A binder for the zeta toxin family protein of Aggregatibacter actinomycetemcomitans must displace water from a site that mixes greasy side chains with polar groups, and make up for the hydrogen bonds lost in doing so.

Target sequence: MAKDIKVNLDDVESIYTKEILKRNLKGNDNPYVIFITGVSGSGKSTLIKELNGNFIKIQADNYRKLYPKINEVKEKIGRNEAYKKTGNYSFEFAKKLRDKSIEKKLNVIFEATFSKIETAQSLIKPFIENGYKVFVVKLPIDIELSFQRNITRYEEKKAQEHTIPRITSREDIEKMAGGMVIH

Starting minibinder, 67 residues: QEKKKKVAFKFHSADNKEDAKKKAERIAKAFGLEPDVEEIIAEIFEIAMELNKKSGKVIVVVFSLNQ

Predicted starting complex, target first:
């Protein structure tokens, strides 16, 4: 049985506080969450980077670098495998940020792939239970464009110190596309 | 057993910022959105169109899971 993932709550508080101060975020009587969804390389992070307003941005991939002993892990198994290994930690970290954001009634922009229905339901349920208006935006699926974007992003991030660049194979992008919820 | 309400709104393409605004207004009317949400959705659509300009048809699907 896998052990429980222990997220560093001081790191969660630090990121939470930084985002509130940086963007002067305020709670709302009618809060909303917008899930920006799509396969790896569909442009989710780029789109979210350009958005400004009274909302906290929750992007799990940004928290992978906070995995305990990440430098040792990167040295031992390489950056690509470290990306895969840190996924569960980053996801649980994002859920802690979500819970703090809901407590303060912040509007939320949430990056997600929604490649598995159970995972999507677990992310959405607390928002619904707390009276949030929930919107899902699904970015276009273009396997070749997404693959080319993944290669470009990997090369850019690989050159940066202290990063865990992700690279997603064309096959994995196709699996993500096949698993996404279609309305 | 609880029934979920889903309202789906699809864009096939938008040619420019003006077209994106018009499509965001249709979403706002369909869901009864507040002006700040309408503005964010319009911005999301505009950015998504720019990122996918070379793909031909662009479909941005917006759902509301509750009211």
């Amino acid at each position: 049985m896998a052990k429980d993932i222990k997220v560093n709550l001081d790191d969660v508080e630090s990121i939470y506080t930084k985002e509130i101060l940086k963007r002067n975020l305020k709670g709302n009587d009618n809060p909303y969450v917008i899930f920006i969804t799509g396969v790896s390389g569909s442009g989710k992070s780029t789109l979210i980077k350009e958005l400004n307003g009274n909302f906290i941005k929750i992007q799990a991939d940004n928290y992978r670098k906070l995995y305990p002993k990440i430098n040792e892990v990167k040295e031992k198994i390489g950056r690509n495998e470290a990306y895969k290994k840190t996924g569960n930690y980053s996801f649980e970290f994002a859920k802690k940020l979500r819970d703090k954001s809901i407590e303060k009634k912040l509007n939320v922009i949430f990056e997600a792939t929604f490649s598995k229905i159970e995972t999507a339901q677990s992310l959405i349920k607390p928002f619904i239970e707390n009276g949030y208006k929930v919107f899902v935006v699904k970015l276009p699926i273009d396997i070749e464009l997404s693959f080319q974007r993944n290669i470009t992003r990997y090369e850019e991030k690989k050159a940066q110190e202290h990063t865990i660049p992700r690279i997603t194979s064309r096959e994995d992008i196709e699996k993500m596309a096949g698993g996404m919820v279609i309305h | 057993q609880e029934k979920k309400k889903k309202v789906a709104f699809k864009f096939h393409s938008a040619d420019n910022k003006e077209d994106a605004k018009k499509k965001a207004e249709r979403i706002a009317k369909a869901f009864g959105l507040e002006p700040d949400v309408e503005e964010i959705i319009a911005e999301i659509f505009e950015i998504a169109m720019e990122l996918n300009k070379k793909s031909g048809k662009v479909i941005v699907v917006v759902f509301s899971l509750n009211q």

All structures and binding effects here are computed rather than measured, and may be mistaken. Each candidate is made from, and compared with, the parent sequence, the best design so far. Residues belong to the binder unless marked as the target's.

The first candidate, p.Glu43Tyr/p.Asn52Leu, alters the second helix and a loop, whose contacts are unknown because the starting design cannot be reliably placed on the target. It is expected to be a weaker binder. Its placement is also uncertain, leaving the result unexplained.

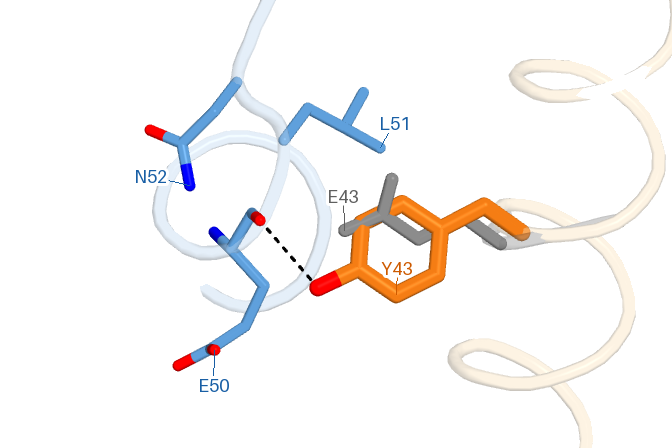
The p.Glu43Tyr site, with the old side chain gray, the new one orange, and target Glu50, Leu51 and Asn52 blue. In every panel, a dashed line is a polar contact in that particular model; the text goes by what most predictions agree on, which may be fewer bonds.

Also made from the unplaced starting design, p.Val61Thr/p.Ser64Val changes the second strand and the following loop. It is predicted to bind far more tightly and becomes the parent sequence. Thr61 forms a backbone hydrogen bond with target Lys138, and Val64 rests against target Phe135. Strand pairing and added nonpolar contact may settle the binder, though neither mutation is tested alone.

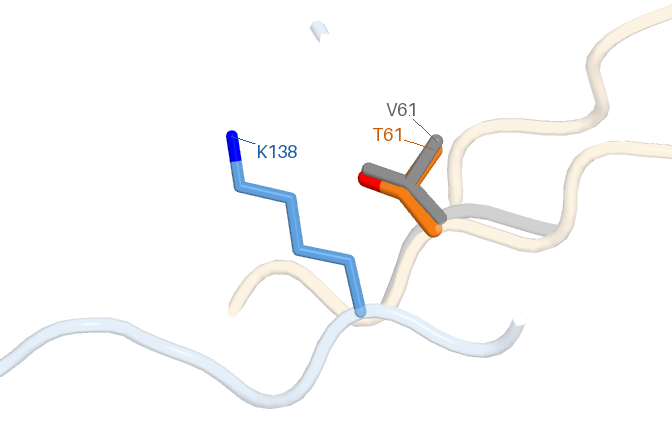
Mutation p.Val61Thr beside target Lys138.

In p.Lys4Val/p.Ile44Tyr/p.Val60Trp, the original lysine has no stable partner, Ile44 sits among target Ile34, Ile36, Leu47, Leu51 and Val137, and Val60 meets target Pro140. The combination is predicted to be severely damaging. No reliable complex emerges, possibly because the large aromatic rings overfill spaces suited to smaller side chains.

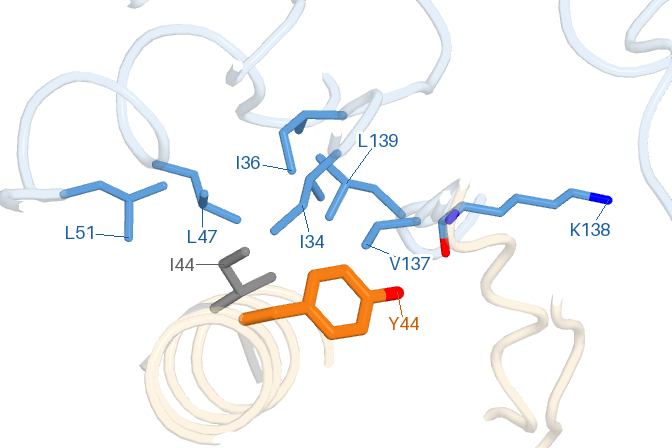
Mutation p.Ile44Tyr laid onto the earlier pose, among target Ile34, Ile36, Leu47, Leu51 and Val137.

Candidate p.Ile40Ala/p.Val64Thr/p.Leu65Phe replaces Ile40 on target Leu51 and Phe55, Val64 on target Phe135, and Leu65 on target Ile124 and Val134. It is predicted to weaken binding. Thr64 and Phe65 keep those partners, the latter adding target Ile128, but Ala40 only grazes target Tyr32 and Ile34. Lost helix packing is a plausible cause.

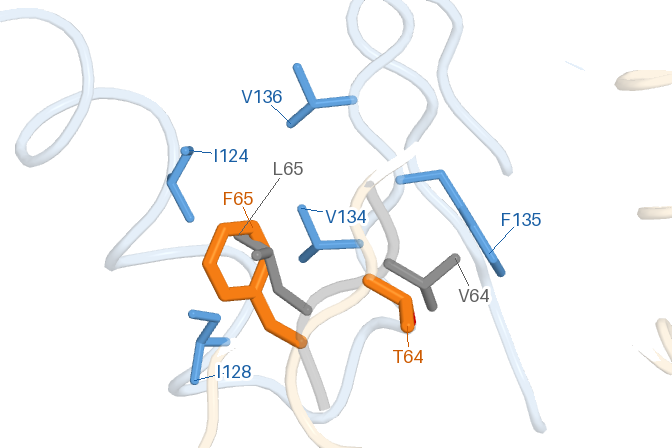
Mutations p.Val64Thr/p.Leu65Phe with target Ile124, Ile128, Val134 and Phe135.

With p.Glu2His/p.Val37Ile/p.Leu65Pro, the outgoing residues are an unengaged glutamate, a valine on target Tyr32, and a leucine whose backbone bonds to target Val134. The set is predicted to be advantageous and is kept. The binder shifts: Ile37 adds target Phe135, Pro65 meets target Gly131, and His2 stays free. Ile59 and Thr61 now pair with the backbone of target Lys138 and Val136, respectively. Proline cannot donate a backbone hydrogen bond, which may encourage this new strand alignment.

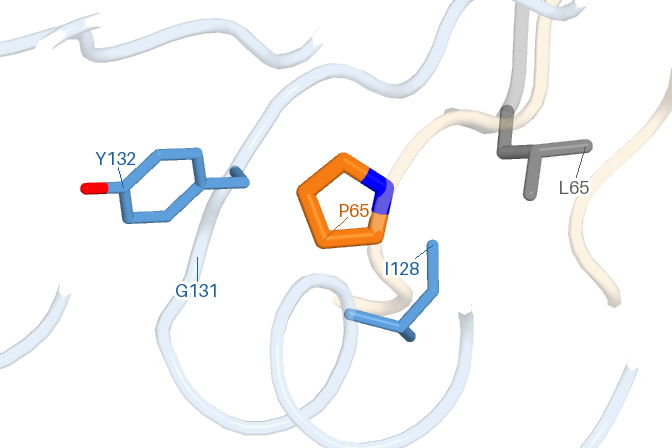
Mutation p.Leu65Pro near target Ile128, Gly131 and Tyr132, with the old binder laid onto the new pose.

Next, p.Ile37Leu/p.Ala48Trp/p.Gly56Met alters Ile37, on target Tyr32 and Phe135, along with Ala48, skimming target Leu47 and Leu139, and Gly56, skimming target Pro140. This candidate is predicted to bind more weakly. Leu37 keeps its partners and both enlarged residues reach target Pro140, but binder Leu51 loses target Gly43 and Arg149. The bulk may displace the helix end.

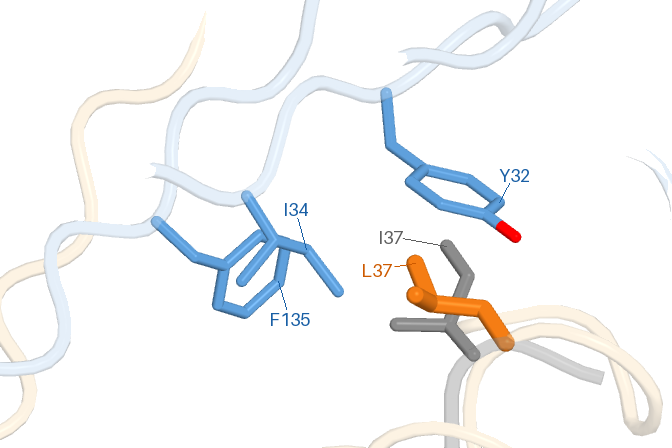
Mutation p.Ile37Leu with target Tyr32, Ile34 and Phe135.

Candidate p.Lys4Asp/p.Ile37Leu/p.Ile44Leu repeats the change at 37 and replaces Lys4, which brushes target Ile128, and Ile44, which contacts target Ile34, Leu47 and Leu51. It is expected to be a much weaker binder. Asp4 has no lasting contact and Val58 leaves target Pro140, yet both leucines retain their partners, Leu44 adding target Ile36. These contacts hardly explain so large a drop.

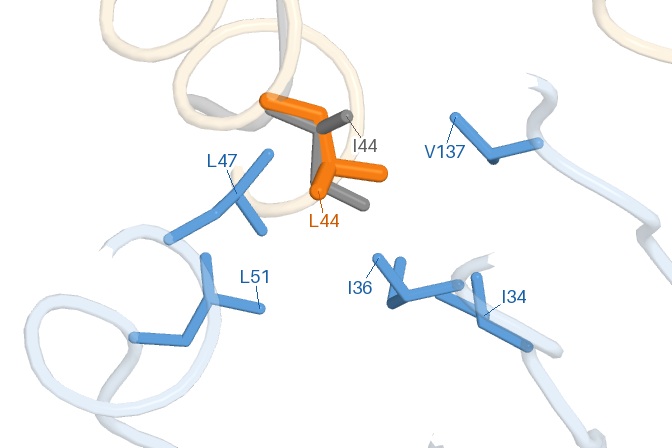
Mutation p.Ile44Leu among target Ile34, Ile36, Leu47 and Leu51.

In p.Lys10Arg/p.Pro65Ala, the old lysine lightly touches target His183 and the proline lies on target Gly131. The pair is predicted to be harmful. Arg10 finds no stable partner, and while Ala65 bonds to the backbone of target Val134, Ile59 loses its packing against target Lys138. Removing proline may seat the strand less favorably.

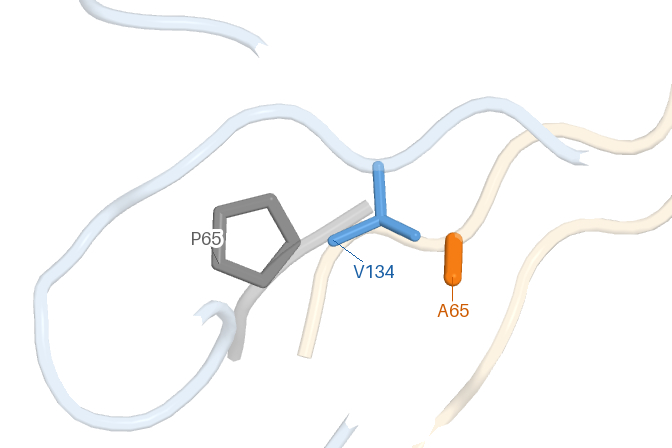
Mutation p.Pro65Ala beside target Val134, with the old binder laid onto the new pose.

Candidate p.Ser55Gly/p.Phe63Lys replaces a serine grazing target Pro140 and Asp142 and a phenylalanine covering target Val134 and Val136. It is predicted to weaken binding greatly. The binder can no longer be placed with confidence, perhaps because a charge replaces a ring on nonpolar surface without compensating contacts.

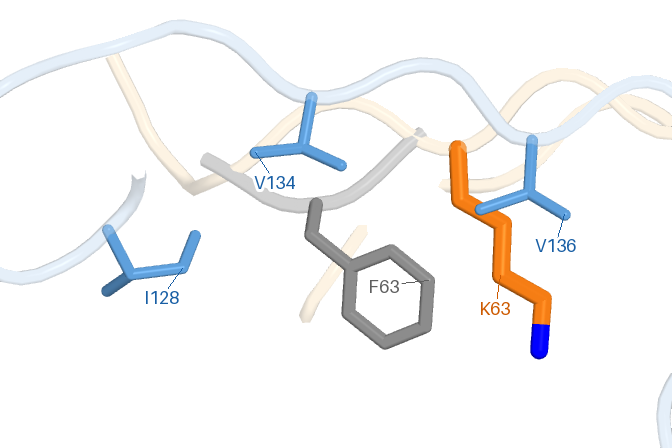
Mutation p.Phe63Lys laid onto the earlier pose, near target Ile128, Val134 and Val136.

For p.Phe31Leu/p.Ile40Leu, the original Phe31 just reaches target Lys133 and Ile40 leans on target Phe55. Together the mutations are predicted to be helpful, and both are carried forward. Leu31 has no regular partner, but Leu40 spans target Tyr32, Ile34, Leu51 and Phe55, and Thr61 gains target Ile182. Leucine's shape probably fills the patch at 40 better.

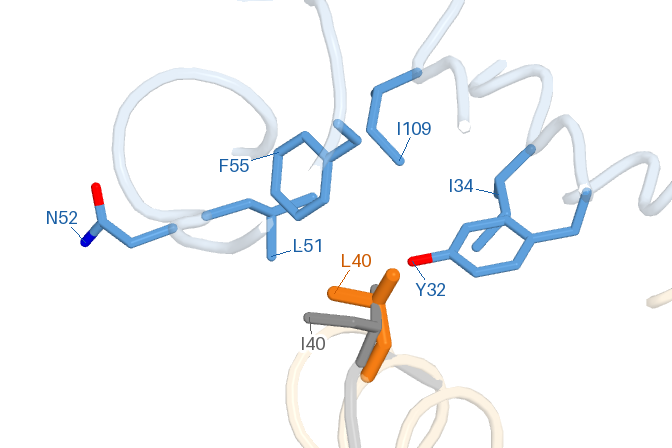
Mutation p.Ile40Leu among target Tyr32, Ile34, Leu51 and Phe55.

Candidate p.Ser13Val/p.Ile41Leu/p.Ser55Gly changes two serines at the fringe of target Pro140 and an isoleucine on target Phe135. It is predicted to strengthen binding and becomes the parent sequence. The mutated positions keep their contacts, while Ile44, Val60 and Phe63 gain target Ile36, Val137 and Ile128, respectively, suggesting an indirect improvement in fit.

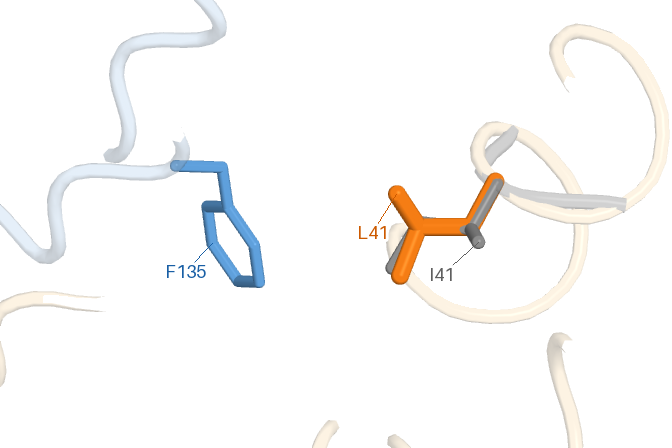
Mutation p.Ile41Leu against target Phe135.

Two rings are replaced in p.Phe11Lys/p.Phe63Lys: Phe11, without consistent target contact, and Phe63, on target Ile128, Val134, Val136 and His183. The result is predicted to bind far more weakly. Lys11 hydrogen bonds to target His183, while Lys63 keeps its backbone bond but packs only against target Ile128. Reduced nonpolar coverage likely contributes, and losing Phe11 might disturb the binder's fold.

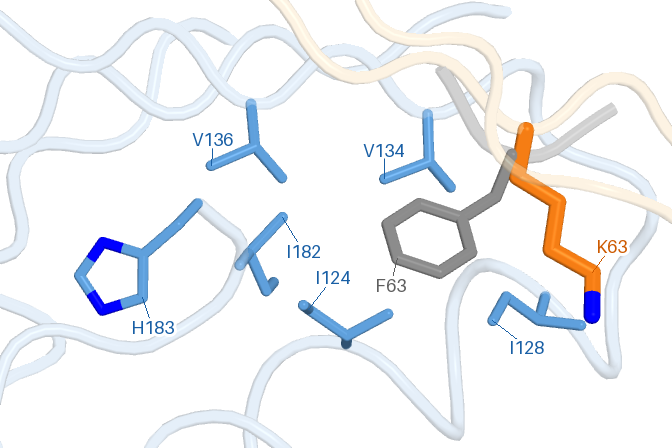
Mutation p.Phe63Lys with target Ile128, Val134, Val136 and His183.

Candidate p.Ala48Gly/p.Phe63Lys/p.Pro65Leu replaces the same Phe63, plus Ala48, skimming target Leu47 and Leu139, and Pro65, on target Gly131, Tyr32 and Lys133. It is predicted to be very harmful. No dependable pose remains to explain why, though a helix loosened by glycine could compound the loss of the ring and proline.

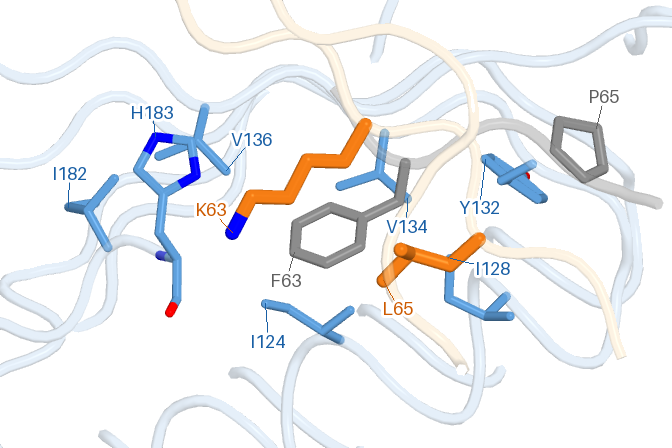
Mutations p.Phe63Lys/p.Pro65Leu near target Ile128, Tyr132, Val134 and Val136.

In p.Glu34Thr/p.Ile59Trp, the old glutamate brushes target Asn30 and the isoleucine engages target Lys138 through packing and a backbone bond. The pair is predicted to be tolerated, with essentially no change, and is not adopted. Thr34 is disengaged and Val60 loses target Val137, but Trp59 preserves both interactions, suggesting that the backbone matters most there.

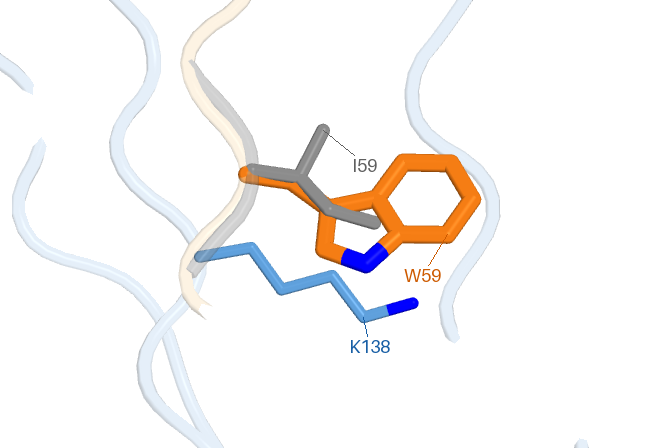
Mutation p.Ile59Trp beside target Lys138.

Candidate p.Phe11Lys/p.Met49Leu/p.Lys57Pro changes two residues without stable target partners and Lys57, which grazes target Lys138, Leu139 and Pro140. It is predicted to be damaging. Lys11 again bonds to target His183, Leu49 stays unengaged and Pro57 remains peripheral, while Phe63 loses target Ile128. With other contacts gained, the cause is unclear and may lie within the binder's strands.

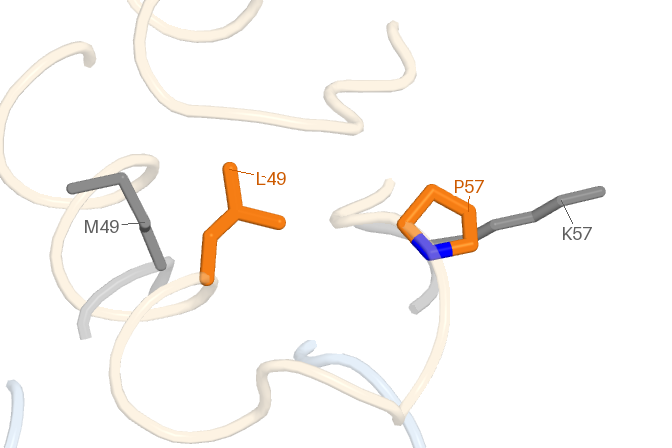
Mutations p.Met49Leu/p.Lys57Pro, with no target residue close enough to draw.

With p.Val62Thr/p.Phe63Lys, the outgoing valine touches target Phe135 and the phenylalanine covers target Ile128, Val134, Val136 and His183. This pair is predicted to be harmless, about level with the parent sequence, which stays. Thr62 keeps its partner and Lys63 scarcely reaches target Ile182, but Lys10 and Ile59 gain target His183 and Thr61 packs against target Val136. These new contacts may offset the missing ring.

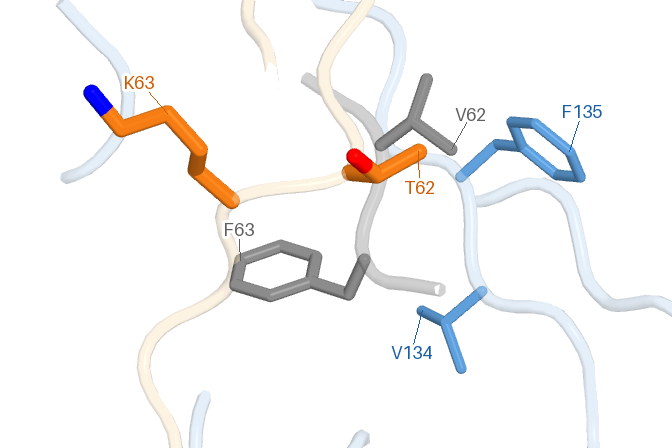
Mutations p.Val62Thr/p.Phe63Lys near target Val134 and Phe135, with the old binder laid onto the new pose.

The best design carries p.Glu2His/p.Ser13Val/p.Phe31Leu/p.Val37Ile/p.Ile40Leu/p.Ile41Leu/p.Ser55Gly/p.Val61Thr/p.Ser64Val/p.Leu65Pro. It has a confidently modelled interface and is expected to be a far stronger binder than the start.

Final sequence: QHKKKKVAFKFHVADNKEDAKKKAERIAKALGLEPDIEELLAEIFEIAMELNKKGGKVIVTVFVPNQ

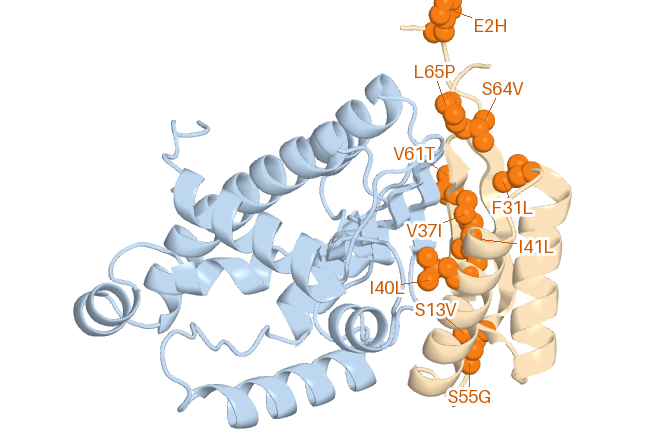
The final complex, target pale blue and binder pale orange, with side chains that differ from the start as orange spheres.

The predictions favor a paired strand alongside a hydrophobic helix. Binder positions 59, 61 and 63 form backbone hydrogen bonds with target Lys138, Val136 and Val134, followed by proline at 65. Position 59 accepts isoleucine or tryptophan, while phenylalanine is the safer choice at 63, where lysine appears tolerated only alongside Thr62. On the helix, branched aliphatic side chains are favored: Ile37 and Leu41 against target Phe135, Leu40 against target Tyr32 and Phe55, and Ile44 among target Ile34, Ile36, Leu47 and Leu51. Because mutations come in groups, individual warnings are tentative, but the predictions discourage alanine at 40, aromatic bulk at 44, 48 or 60, leucine at 37 or 44, and replacing Pro65.